Side-chain swaps in a nanobody designed against a Pseudomonas acyl carrier protein

The starting design was a 116-residue nanobody (VHH), modelled with all three of its CDR loops and part of its framework against an acyl carrier protein from Pseudomonas. Residues are numbered sequentially along each chain, not by an antibody scheme.

Target sequence: MNLSRDDIATLWKKHLHVEIVTDQDNFFELGGDSIQVLHLVYELSAQYSTGMDVRLFFSNPTPAGLLAATTHSH

Starting nanobody: QVQLQESGGGLVQPGGSLRLSCAASGDVSSILLIGWYRQSPGKQRELVATILSSGSTSHVYSVKGRFTISRENAKNAWYLQMNSLKPEDTGVYYCHALGSNLELSWGQGTQVTVSS

Computed backbone of the complex, before any changes:
Amino acid sequence: MNLSRDDIATLWKKHLHVEIVTDQDNFFELGGDSIQVLHLVYELSAQYSTGMDVRLFFSNPTPAGLLAATTHSH
Amino acid sequence: QVQLQESGGGLVQPGGSLRLSCAASGDVSSILLIGWYRQSPGKQRELVATILSSGSTSHVYSVKGRFTISRENAKNAWYLQMNSLKPEDTGVYYCHALGSNLELSWGQGTQVTVSS
């Protein structure tokens, strides 16, 4: 199953403890940290069978950026 | 592997300023993110500020406008400028790095005490 924007919003809410998520909400500005990045990478692999291009994510660490960083994983 | 060393902590009066430094050695080019954390007595370690390799910074609400994270590329060093210090800022401050291989690194910490 492909990772959806709603899935990514769920990930932001879960790890950042926020109730509303937009495509431009910066992971680190919402209080995300390195440990939560590791949890995010783990959950993407475990729940969605997808990897994350970490350098690409860090260039735009938003829900839109995460979608872009996982759209070509295999 | 990256090694981190903090410095610049000390005793300061409320309203004062301190500048913390974090020097990195080892595989410094792999660093994607530097963060400052603090741990007050009886509390868990909490995030204070983050700077990405892109130069983008973020600060938690309680320090926004008072603390500024920055980088000095020539020395592989990062700084936390702390202004308008309050007693509640007291704690051990840790420098933290995330590398491109997803490895976490921590410094040993530097004590900041804000007391009248």

The nanobody lay across a largely hydrophobic, helical surface. In CDR1, Leu32 rested on the target's Val54, Arg55 and Phe58. Its neighbour Leu33 and Leu52 of CDR2 both covered the target's Phe28 and Phe58. From CDR3, Leu98 met the target's Ser34, Val37 and Phe58, Leu102 met Leu38, Val41 and Val54, and Leu104 also leaned on Leu38.

Polar groups bordered this patch. The nanobody's His96 and Ser100 hydrogen-bonded to the target's Ser34 and Arg55, respectively, and its Ser58 lay against the target's Glu29. Framework residues Tyr37 and Leu47 touched the target's Asp33, the tyrosine with a hydrogen bond.

All structures were computed, and every change in binding reflects a prediction about the modelled interface, not a measurement. Each step applied one or more nanobody swaps to the best design so far, called the baseline.

The first step, L33Y in CDR1, was predicted to improve binding. Leucine had reached only the target's Phe28 and Phe58, whereas tyrosine kept both and extended to Asp33 and Ser34. The nanobody's Ser100 also settled against the target's Arg55. A large ring with a polar tip probably suited a site where aromatic residues adjoin polar ones. Tyr33 entered the baseline.

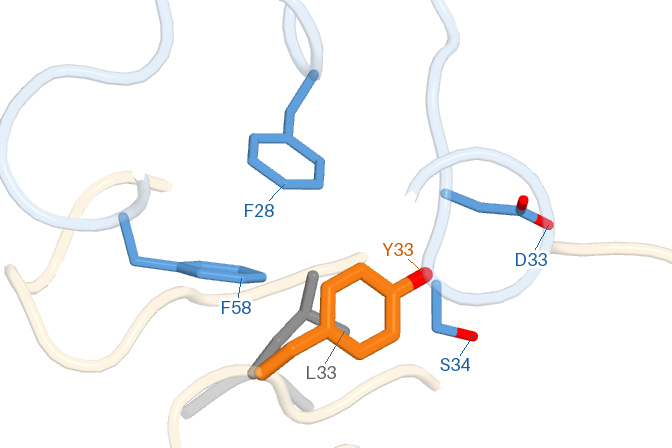
The L33Y swap beside the target's Phe28, Asp33, Ser34 and Phe58, with the old side chain gray, the new one orange and target residues blue. These views use one predicted model apiece and draw its polar contacts as dashes; a bond that most other predictions lack is treated as absent in the text.

With S29Q, also in CDR1, predicted binding was essentially unchanged. Ser29 had made a backbone hydrogen bond to the target's Arg55, which the glutamine only grazed. The longer side chain apparently found nothing useful to reach, and the serine stayed.

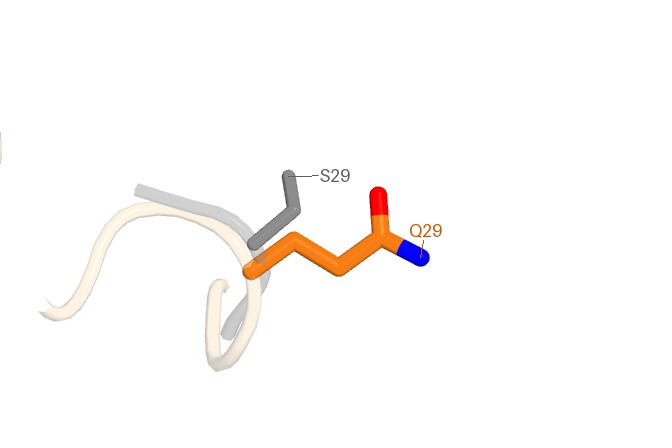
The S29Q swap, with no target residue near enough to be drawn.

Y33I was expected to hurt binding. Isoleucine held on to the target's Phe28 and Phe58 but fell short of Asp33 and Ser34, and the nanobody's Ser29 and Leu32 lost their contacts with the target's Arg55. Framework Tyr37 and Leu47 moved against the target's Asp33, and the nanobody's Ser58 bonded to the backbone of Phe28. These gains seemingly could not replace the ring, so Tyr33 was kept.

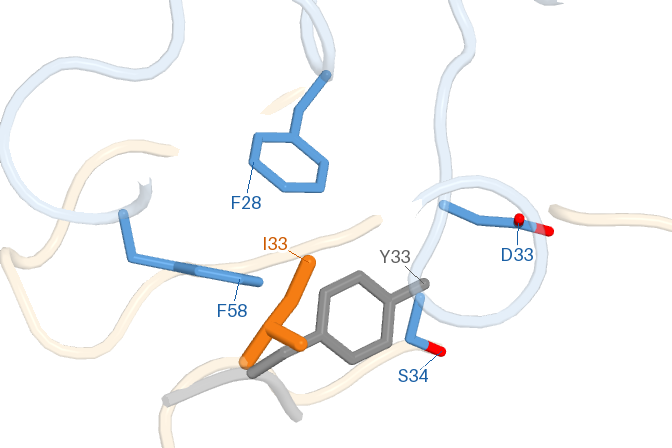
The Y33I swap with the target's Phe28, Asp33, Ser34 and Phe58.

The next step combined S58R in CDR2 with G99L and S100E in CDR3, and predicted affinity rose. The nanobody's Ser58 had only brushed the target's Phe28 in the baseline, while arginine lay along Glu29 and formed a salt bridge with it. Glu100 replaced the serine's hydrogen bond to the target's Arg55 with another salt bridge, although it also came near the like-charged Asp53. Neither glycine nor leucine at position 99 touched the target consistently. Charge pairing was a plausible cause, but the gain could not be assigned to any one swap. All three were carried forward.

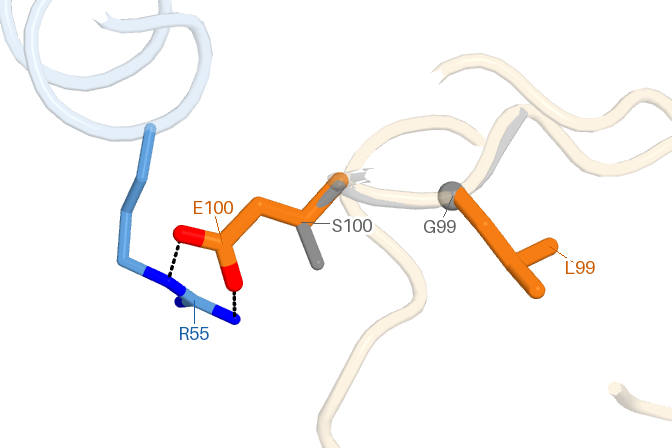
The S100E and G99L swaps with the target's Arg55.

Predicted binding was much weaker with Y33V. Tyrosine had spanned the target's Phe28, Asp33, Ser34 and Phe58, but the valine variant could not be placed on the target with confidence. Valine was presumably too short to fill that space, and the swap was dropped.

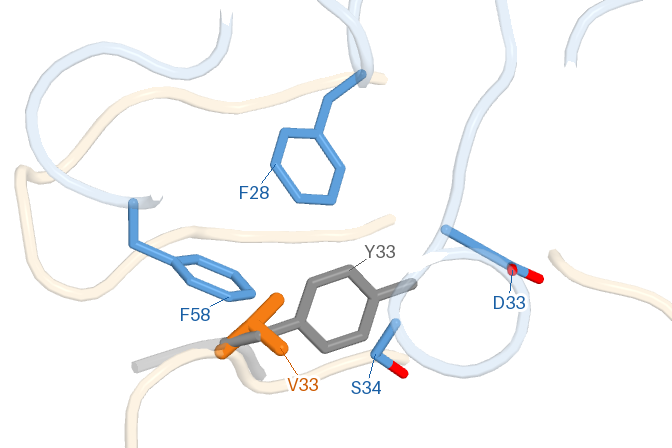
The Y33V swap with the target's Phe28, Asp33, Ser34 and Phe58.

L104A, in CDR3, was predicted to impair binding severely. Leucine had rested on the target's Leu38, whereas alanine made no lasting contact. The nanobody's Leu98 also came away from the target's Phe58, suggesting that position 104 helped to seat the rest of the loop. Leu104 remained.

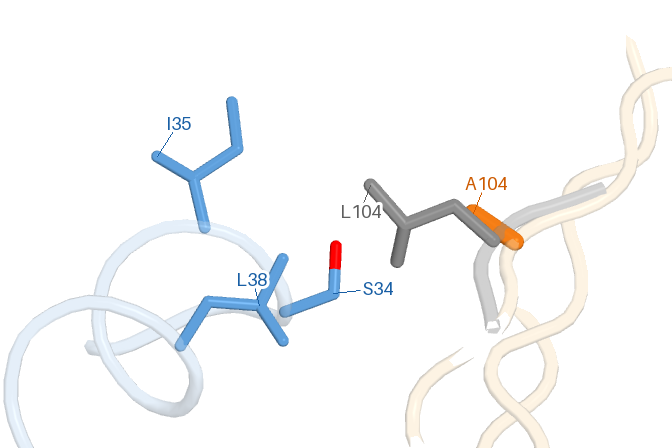
The L104A swap with the target's Ser34, Ile35 and Leu38.

L104R left predicted affinity about where it had been. Arginine lay against the target's Leu38 as leucine had, and the nanobody's Arg58 gained a hydrogen bond to the backbone of the target's Phe28. Arginine's hydrocarbon stem could probably stand in for leucine in a way that alanine's methyl group could not. With no clear gain, the baseline stood.

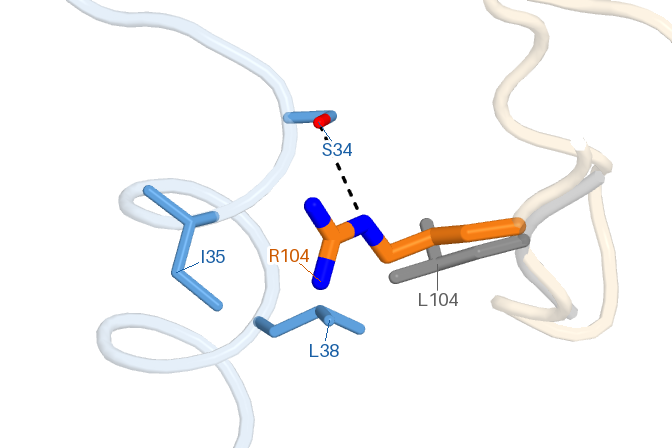
The L104R swap with the target's Ser34, Ile35 and Leu38.

Y33K was expected to hurt binding badly. Lysine formed a salt bridge with the target's Asp33 and a hydrogen bond to Ser34, but gave up the tyrosine's packing on Phe28 and Phe58. The nanobody's Tyr37 also bonded to the target's Asp33, and its Arg58 to the backbone of Phe28. The new polar contacts apparently counted for much less than covering the aromatic pair, and the lysine was discarded.

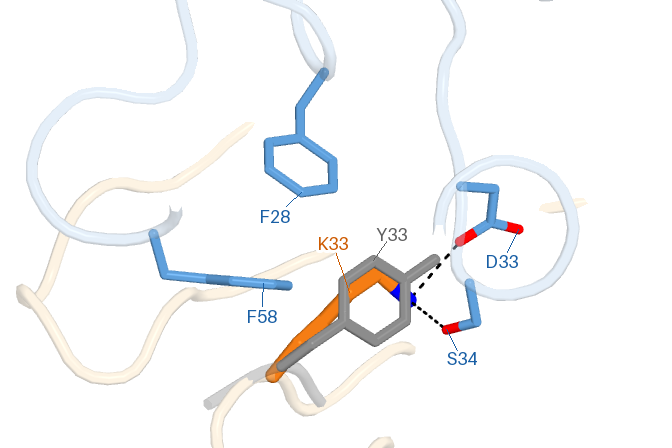
The Y33K swap with the target's Phe28, Asp33, Ser34 and Phe58.

Predicted affinity fell sharply with E100R in CDR3. The arginine still lay against the target's Arg55, but the glutamate's salt bridge gave way to two positive charges side by side. The nanobody's Arg58 bonded to the backbone of the target's Phe28 here too. The result suggested that Arg55, more than the nearby Asp53, set the charge preference at this site. Glu100 was retained, though this comparison did not establish how much it had added over serine.

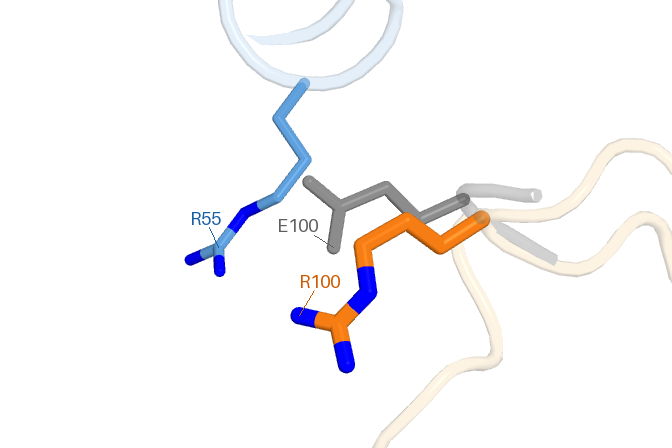
The E100R swap with the target's Arg55.

Y33L, which restored the starting residue, weakened predicted binding. Leucine again covered the target's Phe28 and Phe58 without reaching Asp33 or Ser34. Tyrosine's advantage therefore persisted alongside the swaps accepted since, and it stayed in the baseline.

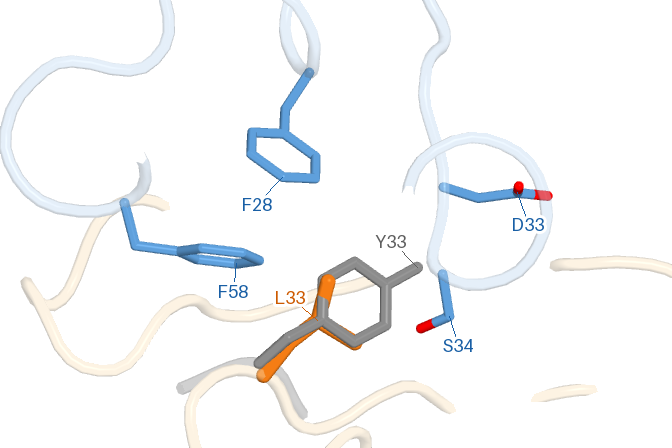
The Y33L swap with the target's Phe28, Asp33, Ser34 and Phe58.

In CDR2, L52A was predicted to impair binding greatly. Leucine had lain on the target's Phe28 and Phe58, and with alanine no reliable arrangement of the complex emerged. Trimming the side chain probably left a gap over the two rings. The swap was not adopted.

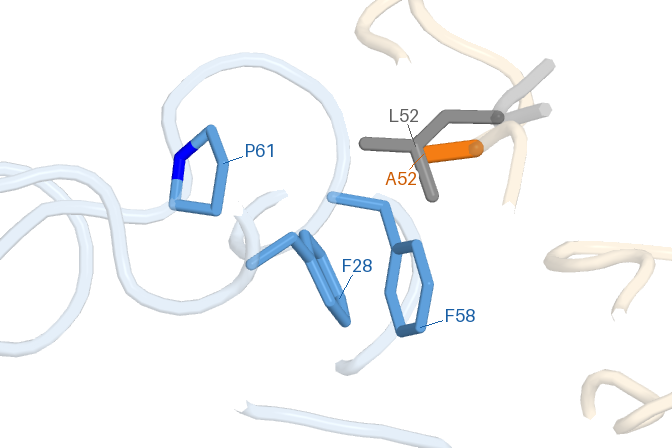
The L52A swap with the target's Phe28, Phe58 and Pro61.

Y33P made predicted binding far weaker. The model could not settle on a binding mode, so nothing could be said about what replaced tyrosine's contacts with the target's Phe28, Asp33, Ser34 and Phe58. Proline has little reach and constrains the backbone, and either property could have mattered. Tyr33 was kept.

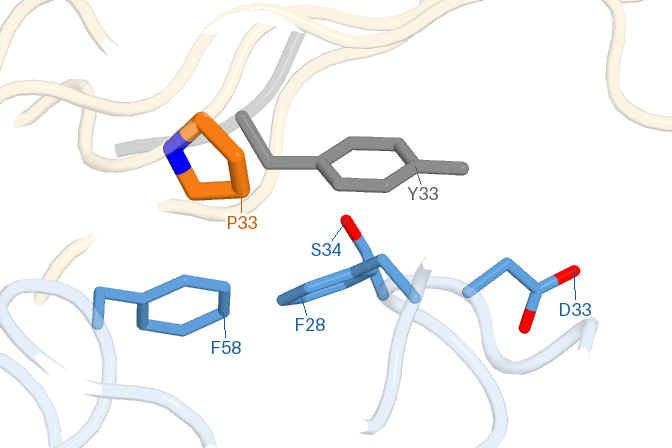
The Y33P swap with the target's Phe28, Asp33, Ser34 and Phe58.

L52I was expected to help binding. Isoleucine touched the same target residues as leucine, Phe28 and Phe58, so its own contacts did not explain the difference. Nearby, however, the nanobody's Ser56 gained a hydrogen bond to the target's Glu29, and its Arg58 came to rest on Gly31. Branching closer to the backbone may have seated CDR2 more snugly at the same side-chain volume. Ile52 joined the baseline.

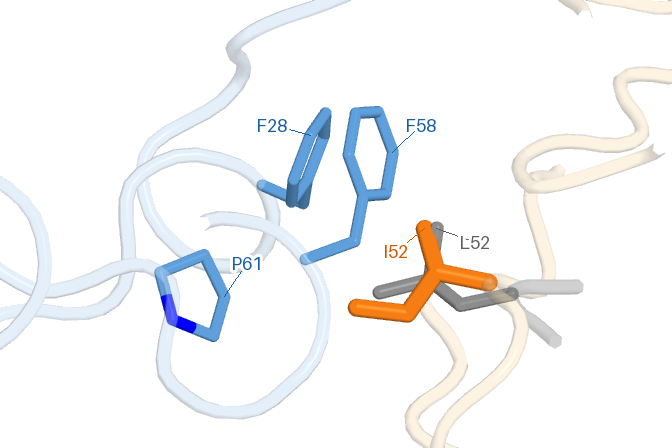
The L52I swap with the target's Phe28, Phe58 and Pro61.

When L32S and Y33E in CDR1 were combined with R58Y in CDR2, predicted affinity dropped steeply. No dependable placement was found for this variant. In the baseline, Leu32 and Tyr33 had together covered much of the target's surface from Phe28 and Asp33 to Val54, Arg55 and Phe58, while the nanobody's Arg58 had met Glu29 and Gly31. Lost hydrophobic bulk and a negative charge near the target's Asp33 were both plausible causes, but the effects could not be separated. None of the swaps was kept.

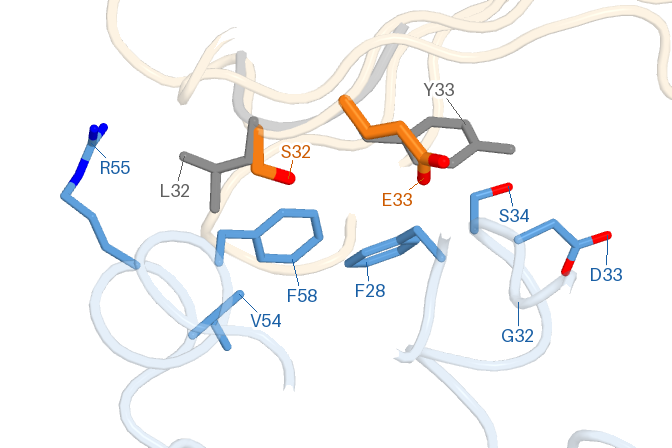
The Y33E and L32S swaps, laid onto the earlier design's pose, with the target's Phe28, Asp33, Ser34, Val54, Arg55 and Phe58.

I52F and S56R in CDR2, together with L104D in CDR3, were predicted to impair binding heavily. Phe52 still touched the target's Phe28 and Phe58, Asp104 still touched Leu38, and Arg56 turned the serine's hydrogen bond to Glu29 into a salt bridge. Framework Tyr37 gained contacts with the target's Asp33, Ser34 and Ile35. Meanwhile the nanobody's Ser29 lost its bond to the target's Arg55, Glu100 stopped packing against that residue, and Arg58 left the target's Gly31. A bulky ring or a carboxylate against leucine may have shifted the interface, though no single swap could be blamed. The set was rejected.

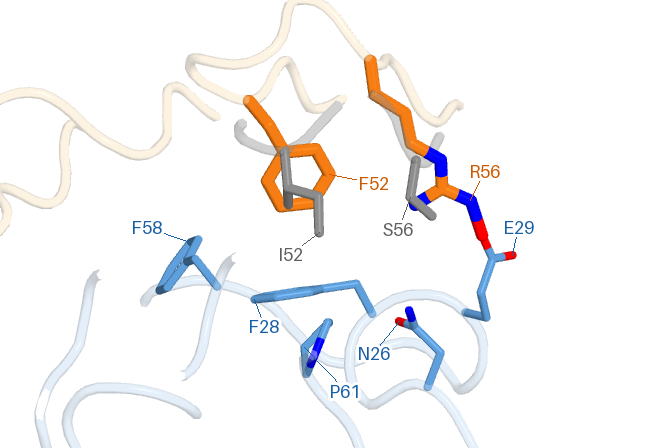
The I52F and S56R swaps with the target's Asn26, Phe28, Glu29, Phe58 and Pro61.

Predicted binding was far weaker with I52Q. Glutamine still reached the target's Phe28 and Phe58, but the nanobody's Ser56 lost its hydrogen bond to Glu29. A polar amide was probably a poor substitute for hydrocarbon against these rings, and Ile52 stayed.

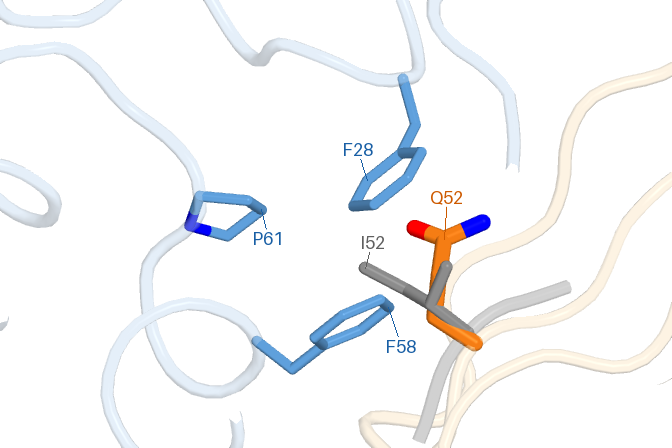
The I52Q swap with the target's Phe28, Phe58 and Pro61.

I52Y was expected to hurt binding considerably. In place of isoleucine's fit against the target's Phe28 and Phe58, the prediction offered no trustworthy complex. Tyrosine had suited nanobody position 33 against the same pair, but position 52 may have lacked room for it. The swap was set aside.

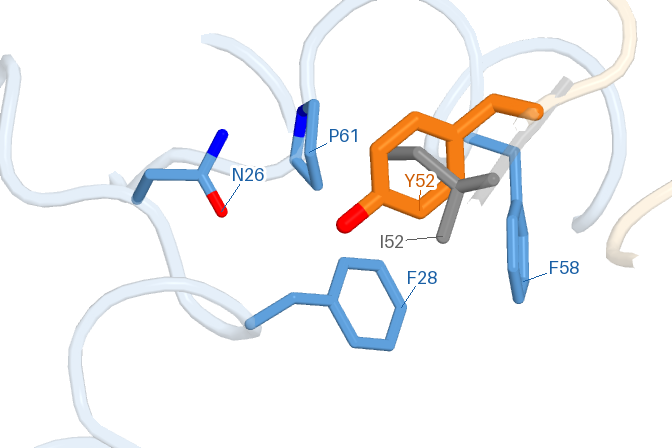
The I52Y swap with the target's Asn26, Phe28, Phe58 and Pro61.

S54N, in CDR2, made no appreciable difference to predicted binding. Serine had only skimmed the target's Phe58, whereas asparagine hydrogen-bonded to the backbone of Phe58 and Ser59 and lay against the latter. The nanobody's Ser56, however, lost its bond to the target's Glu29. The gains and the loss may have cancelled, and the nanobody kept Ser54.

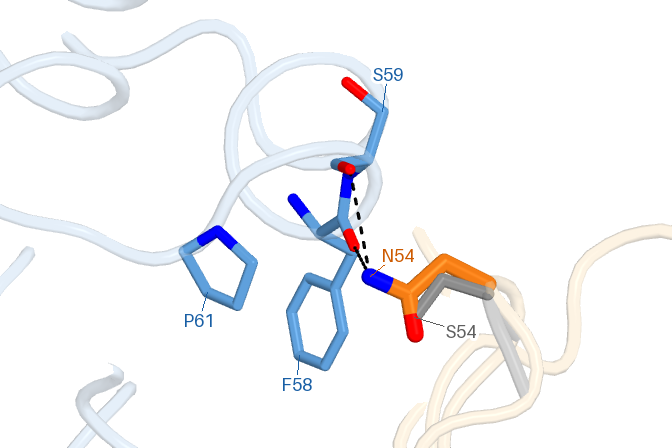
The S54N swap with the target's Phe58, Ser59 and Pro61.

Predicted affinity held roughly level with S30N in CDR1. Both serine and asparagine made only glancing contact with the target's Arg55, as might be expected at the fringe of the interface. The baseline was unchanged.

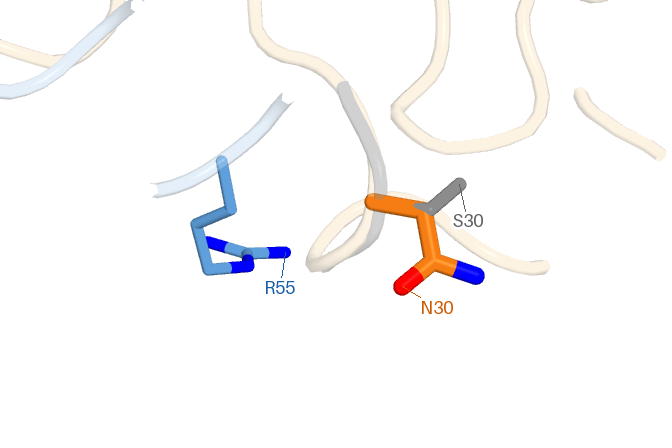
The S30N swap with the target's Arg55.

The best design overall carried L33Y, L52I, S58R, G99L and S100E. Its predicted binding was much stronger than that of the starting nanobody, and its interface was modelled with confidence.

Final nanobody: QVQLQESGGGLVQPGGSLRLSCAASGDVSSILYIGWYRQSPGKQRELVATIISSGSTRHVYSVKGRFTISRENAKNAWYLQMNSLKPEDTGVYYCHALLENLELSWGQGTQVTVSS

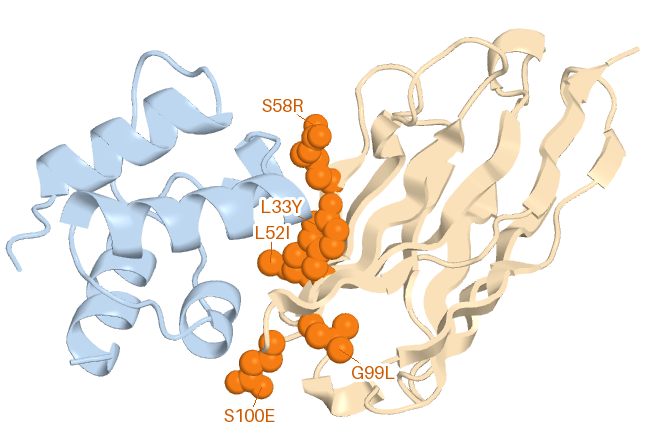
The whole final complex, with the target pale blue, the nanobody pale orange and the side chains that differ from the start as orange spheres.

Taken together, the predictions favored close hydrophobic coverage of the target's Phe28 and Phe58. At nanobody position 33 they favored tyrosine, which also reached the target's Asp33 and Ser34. Leucine and isoleucine were poorer there, and valine, proline and lysine much poorer. Position 52 called for a medium-sized aliphatic residue, isoleucine ahead of leucine, with alanine, glutamine and tyrosine to be avoided. Position 104 needed enough side chain to lie on the target's Leu38, which leucine and arginine supplied and alanine did not. The nanobody's Leu32, Leu98 and Leu102 completed the hydrophobic face, and its His96 bonded to the target's Ser34, although none of these was varied alone.

Around that core, the predictions favored glutamate over a positive charge at nanobody position 100, facing the target's Arg55. The nanobody's Ser56 and Arg58 attended the target's Glu29, but their separate contributions were unresolved, and the Arg58 salt bridge was not evident in the final model. The polar swaps tried at nanobody positions 29, 30 and 54 mattered little. Above all, the predictions argued against giving up packing on the target's two phenylalanines in exchange for extra salt bridges or hydrogen bonds.